# Shaping a nanobody against a Bradyrhizobium tautomerase family protein

The target is a tautomerase family protein from Bradyrhizobium, and the sequence used here may represent a single domain of it. The site is largely helical, combining a glutamate-rich stretch and nearby hydrophobic side chains with a patch built around an arginine and a tryptophan.

Target sequence: MPIYIITSQRGTISSEQKYELAEALVEMHLRVAGGARWLVNVVFQESESIFVGGAPAKRLLIATTIREGRNDEAKAKLLAEYSSLVSRVLDVPTSDIIAGLDEVNPDNVMEAGFILPKVGEEEAWMKKVLASQRH

Starting nanobody (VHH) sequence: QVQLVESGGGLVQAGGSLRLSCAASGSISRNNRMGWYRQAPGKQRELVATIGGHGYIIYADSVKGRFTISRDNAKNTVYLQMNSLKPEDTAVYYCRHEDWTRYRDLEYWGQGTQVTVSS

All structures are computed, and each mutation is judged by how a predictive model rates the interface, with nothing measured. Residues are numbered sequentially along each chain, without an antibody numbering scheme.

The starting design, which is the first lead, uses all three binding loops (CDRs). Arg33 in CDR1 forms a salt bridge with target Glu27. In CDR2, the backbone hydrogen-bonds to target Glu23, while His54, Tyr56 and Ile58 lie along the same acidic helix. In CDR3, Glu98, Trp100 and Asp105 gather around target Arg37, and Tyr103 rests against target Trp38, Val129 and Gln133.

## 1. Positions 56 and 103

With arginine in place of Tyr56 and phenylalanine in place of Tyr103, the binder scores far below the starting design. Tyr56 originally spans target Glu20, Glu23, Ala24, Glu27, Leu85 and Val89, whereas the variant has no reliable placement. Arginine may suit the acids yet cover the nonpolar residues poorly, although the loss of the Tyr103 hydroxyl could also contribute.

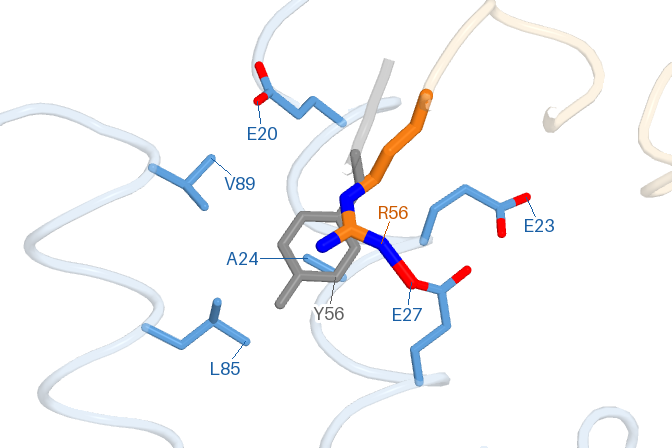
Arginine in place of Tyr56 near target Glu23, Glu27 and Leu85, with the old side chain gray, the new one orange and target residues blue. These views use one predicted model apiece and draw its polar contacts as dashes; the text counts only contacts that most of the models share.

## 2. Positions 33 and 53

Lysine in place of Arg33, together with arginine in place of Gly53, scores far below the current lead. In the lead, Arg33 pairs with target Glu27 and the Gly53 backbone bonds to target Glu23. The variant's position is uncertain. Lysine's shorter reach or crowding at position 53 could each be responsible.

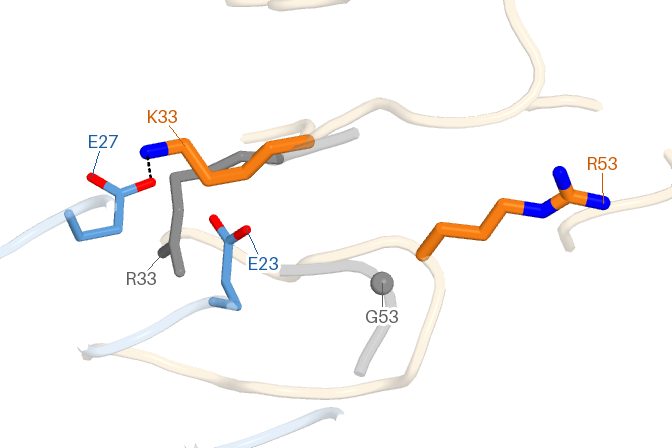
Lysine in place of Arg33 and arginine in place of Gly53, with target Glu23 and Glu27.

## 3. Positions 54 and 102

This step puts phenylalanine in place of His54 and lysine in place of Arg102, and it scores above the current lead. Both mutations are carried forward. Like the histidine, Phe54 lies against target Tyr19 and Glu23 and bonds to Glu23 through its backbone. In CDR3, Arg102 only grazes target Trp38, and Lys102 makes no consistent contact. A more hydrophobic ring beside Tyr19 is a plausible explanation, but the two mutations are not separated.

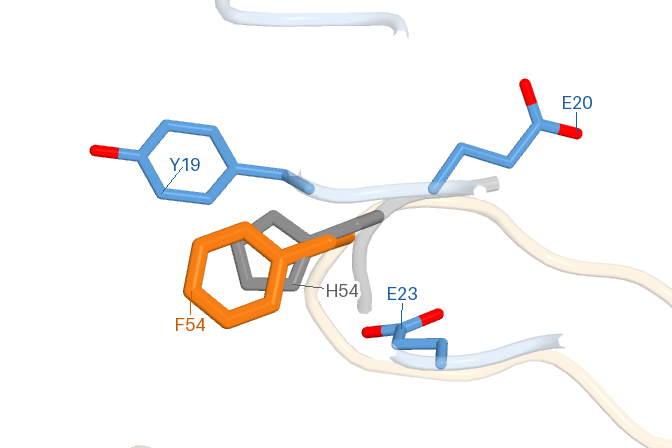
Phenylalanine in place of His54, beside target Tyr19, Glu20 and Glu23.

## 4. Position 54

Arginine in place of Phe54 scores far below the current lead. Arg54 still touches target Tyr19, but its packing against Glu23 disappears, as do the backbone hydrogen bonds to Glu23 from binder positions 53 to 56. New packing between binder Asp105 and target Arg37 does not compensate. Despite its complementary charge, arginine appears to unseat the CDR2 turn from the acidic helix.

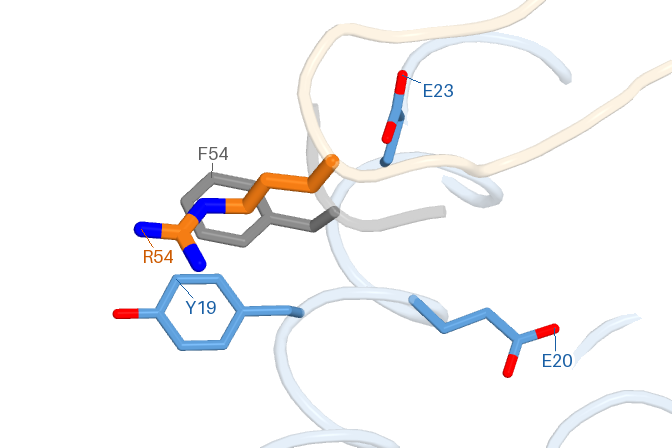
Arginine in place of Phe54, beside target Tyr19, Glu20 and Glu23.

## 5. Positions 52 and 54

A variant with alanine in place of Gly52 and histidine in place of Phe54 scores far below the current lead. Gly52, in CDR2, makes only marginal contact with target Glu23, and the variant cannot be placed with confidence. Because histidine is compatible with the starting interface, suspicion falls on the added methyl group at position 52, though this step does not isolate it.

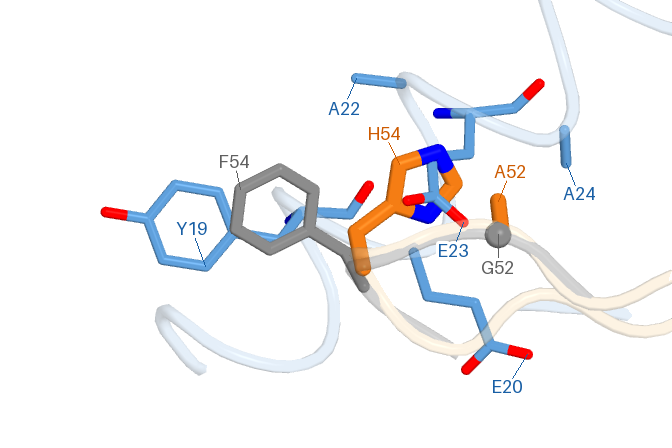
Alanine in place of Gly52 and histidine in place of Phe54, overlaid on the earlier pose near target Tyr19 and Glu23.

## 6. Positions 53 and 56

Leucine in place of Gly53 and histidine in place of Tyr56 together score far below the current lead. Both positions keep their backbone bonds to target Glu23. His56, however, covers only Glu23 and Ala24, giving up the tyrosine's contacts with target Glu20, Glu27 and Leu85. The smaller footprint may explain the decline, although a cost from leucine cannot be excluded.

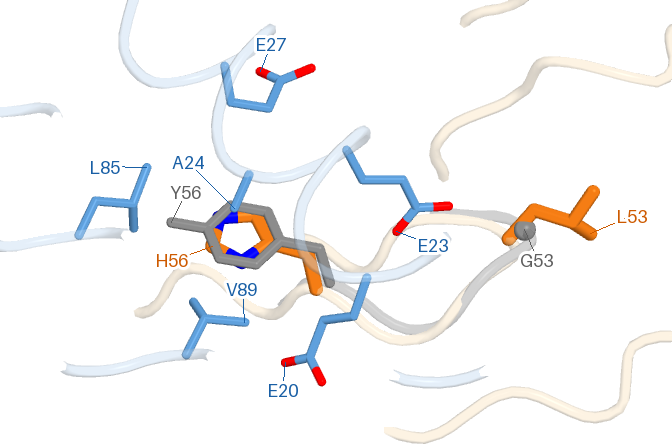
Leucine in place of Gly53 and histidine in place of Tyr56, with target Glu20, Glu23, Ala24, Glu27 and Leu85.

## 7. Position 104

With phenylalanine in place of Arg104, the design scores far below the current lead. This CDR3 arginine merely brushes target Trp38 and Leu130, yet the variant has no dependable docking arrangement. The contacts do not explain so large an effect.

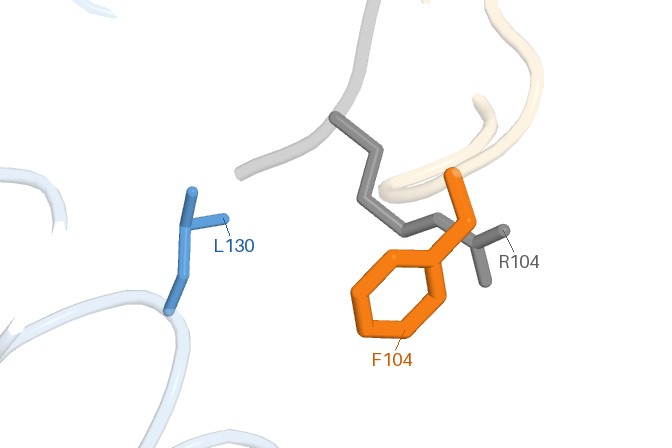
Phenylalanine in place of Arg104, overlaid on the earlier pose near target Leu130.

## 8. Position 52

Asparagine in place of Gly52 scores far below the current lead, and the model cannot settle on a complex. Glycine's faint contact with target Glu23 seems too small to account for this. More probably, the CDR2 turn needs the space or backbone freedom that comes with having no side chain.

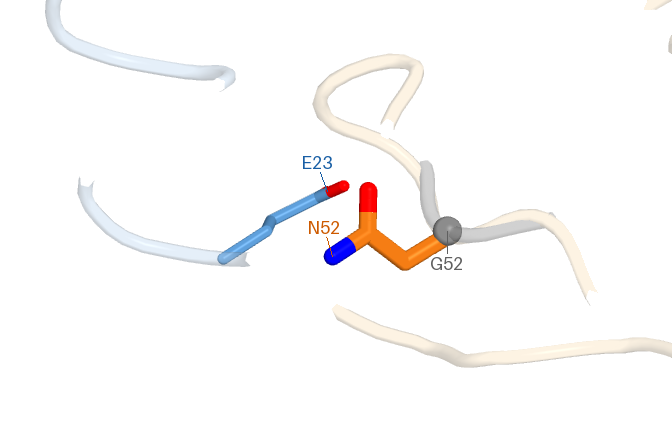
Asparagine in place of Gly52, overlaid on the earlier pose near target Glu23.

## 9. Positions 98 and 103

Introducing glutamine in place of both Glu98 and Tyr103 gives a design that scores far below the current lead. In the lead, Glu98 forms a salt bridge with target Arg37, and Tyr103 sits against target Trp38, Ala112, Val129 and Gln133. The variant yields no trustworthy contacts. CDR3 loses a charge and an aromatic ring at once, and either loss might matter.

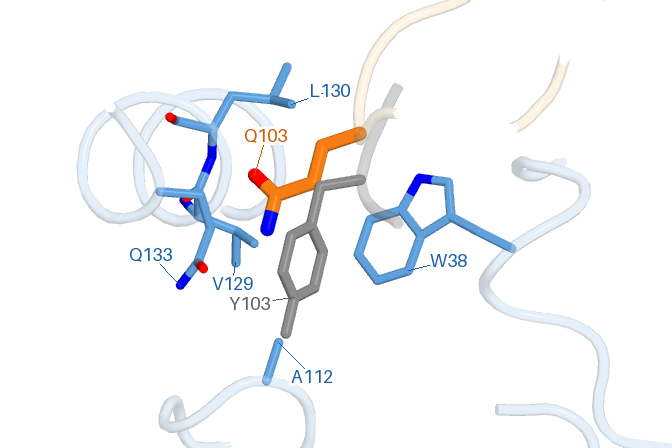
Glutamine in place of Tyr103, overlaid on the earlier pose among target Trp38, Ala112, Val129, Leu130 and Gln133.

## 10. Position 33

On its own, asparagine in place of Arg33 scores far below the current lead. Arginine both lies against target Glu27 and pairs with its charge, and without it the binder's placement is unresolved. A short, neutral amide cannot form that salt bridge, which suggests that charge, reach or both are needed here.

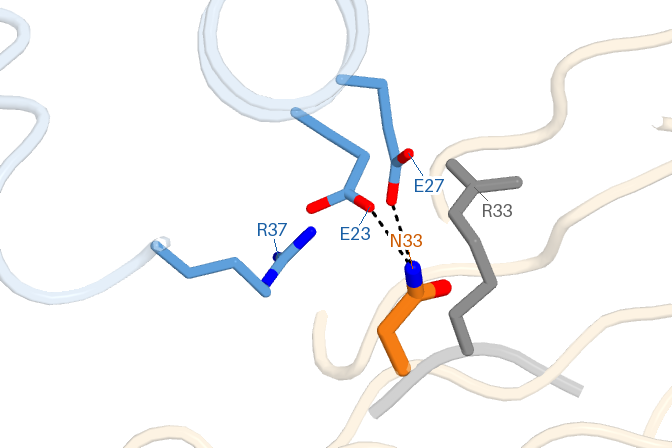
Asparagine in place of Arg33, with target Glu23, Glu27 and Arg37.

## 11. Position 100

Tyrosine in place of Trp100 scores above the current lead and is carried forward. The new ring keeps the packing against target Arg37 and adds a hydrogen bond to it. Elsewhere in CDR3, Glu98 loses its salt bridge with Arg37, and Tyr103 trades target Ala112 for Leu130. The gain could reflect the hydrogen bond or an easier fit for the smaller ring.

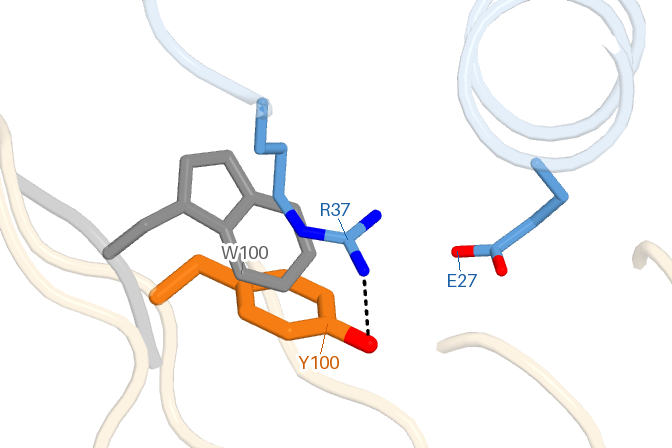
Tyrosine in place of Trp100, with target Glu27 and Arg37.

## 12. Position 56

The binder with leucine in place of Tyr56 scores far below the current lead. Tyrosine stretches across the target's acidic helix to Leu85, while the leucine variant finds no convincing position. Hydrophobicity alone seems insufficient, perhaps because this mixed surface suits a long, flat ring with a polar tip.

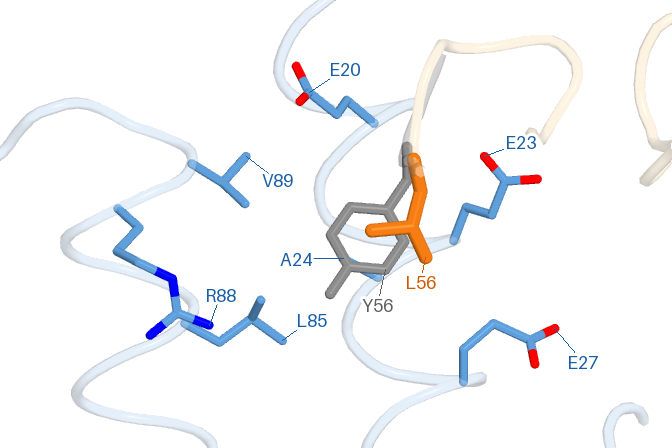
Leucine in place of Tyr56, with target Glu20, Glu23, Ala24, Glu27, Leu85 and Val89.

## 13. Position 52

Arginine in place of Gly52 scores far below the current lead. Although the glycine lies at the edge of target Glu23, no reliable complex emerges to show a new salt bridge. Alanine, asparagine and arginine differ widely, so their shared outcome points to a need for glycine itself, with the caveat that alanine comes with a second mutation.

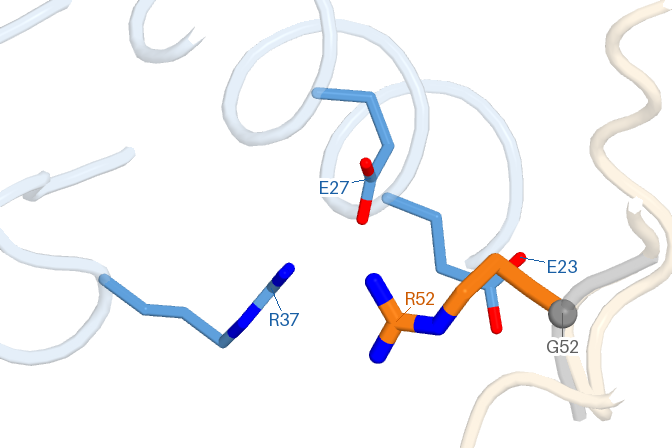
Arginine in place of Gly52, overlaid on the earlier pose near target Glu23, Glu27 and Arg37.

## 14. Position 100

With proline in place of Tyr100, the design scores far below the current lead. Its arrangement on the target is uncertain. Proline offers neither the aromatic face nor the hydroxyl that tyrosine can present to target Arg37, and its constrained backbone may also distort CDR3.

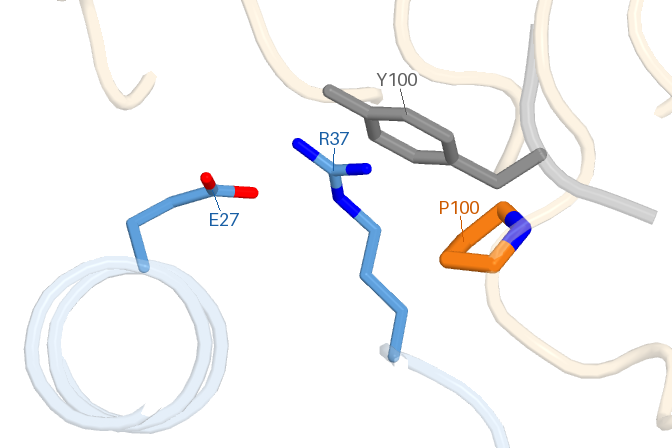
Proline in place of Tyr100, with target Glu27 and Arg37.

## 15. Position 100

Phenylalanine in place of Tyr100 scores above the current lead, and this variant takes over. The ring still lies against target Arg37, but the hydrogen bond is gone. That bond therefore looks dispensable, and the gain in step 11 more likely reflects ring size. A compact aromatic face may suit the arginine's flat, charged group, though the contacts do not show why removing the hydroxyl helps.

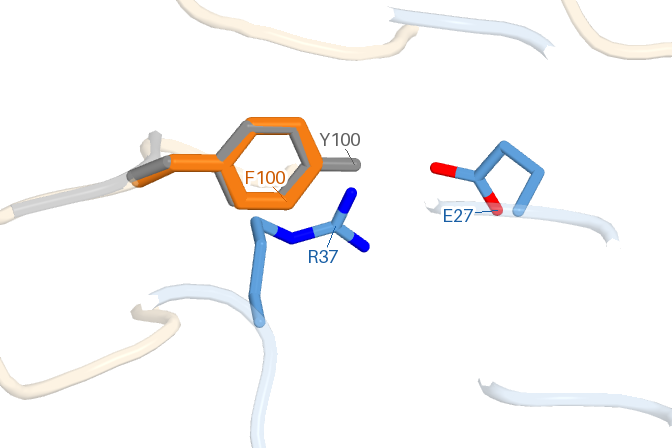
Phenylalanine in place of Tyr100, with target Glu27 and Arg37.

## 16. Position 55

Lysine in place of Gly55 scores about level with the current lead, so glycine stays. Either residue bonds to target Glu23 through its backbone, and the lysine side chain adds no contact. This part of CDR2 appears to have room for a side chain without profiting from the added charge.

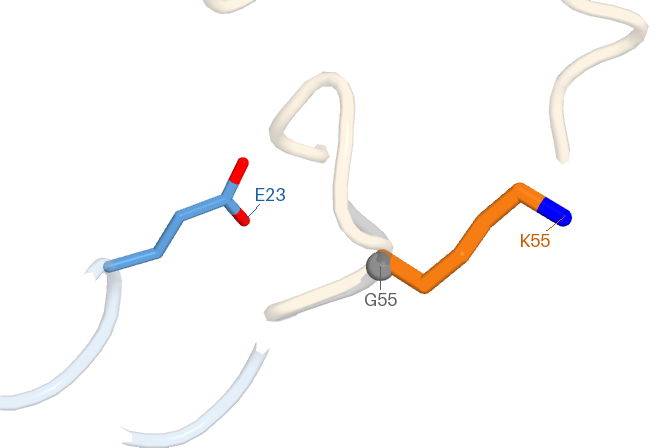
Lysine in place of Gly55, beside target Glu23.

## 17. Positions 56 and 100

Asparagine in place of Tyr56, combined with threonine in place of Phe100, scores far below the current lead. Small polar groups replace the ring that bridges the acidic helix to target Leu85 and Val89 and the ring that meets target Arg37. No credible placement remains. Lost packing is a likely cause, but the share of each mutation is unknown.

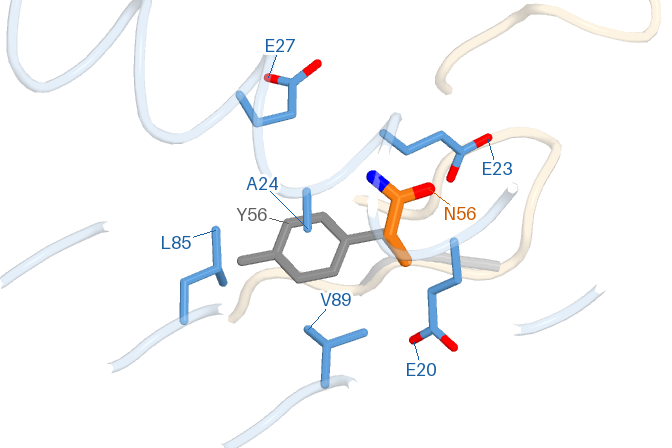
Asparagine in place of Tyr56, overlaid on the earlier pose near target Glu23, Ala24, Glu27, Leu85 and Val89.

## The final design and what the target asks of a binder

The best design is the lead from step 15, which scores far above the start and has a confidently predicted interface. It carries phenylalanine in place of His54, phenylalanine in place of Trp100 and lysine in place of Arg102.

Final sequence: QVQLVESGGGLVQAGGSLRLSCAASGSISRNNRMGWYRQAPGKQRELVATIGGFGYIIYADSVKGRFTISRDNAKNTVYLQMNSLKPEDTAVYYCRHEDFTKYRDLEYWGQGTQVTVSS

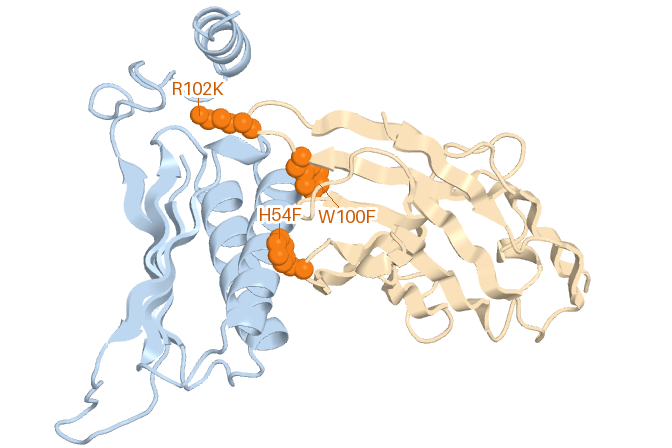
The whole final complex, with the target pale blue, the binder pale orange and side chains that differ from the start as orange spheres.

Along the acidic helix, the predictions favor a CDR2 turn whose backbone, from position 53 to 56, hydrogen-bonds to target Glu23. The preferred turn has glycine at 52, phenylalanine at 54 against target Tyr19, and tyrosine at 56 reaching target Leu85 and Val89. Glycine is the prudent choice at 53, although it is only changed in pairs, while position 55 tolerates lysine. Binder Ile58 rests on target Glu27, and Arg33 supplies the positive charge, pairing with both Glu23 and Glu27 in the final model.

In CDR3, the predictions favor a compact aromatic ring at 100, with phenylalanine ahead of tyrosine and tryptophan. It meets target Arg37 alongside the acidic Asp105, whose salt bridge persists while that of Glu98 does not. Binder Tyr103 lies against target Trp38 and Leu130 and hydrogen-bonds to Gln133, though its contribution is never tested alone.

The computed outcomes argue against adding arginine at 52 or 54 simply because the target is acidic, shrinking Tyr56, putting proline at 100, or exchanging Arg104 for phenylalanine. As Gly52 and Arg104 show, a residue with little direct contact can still matter greatly to predicted binding.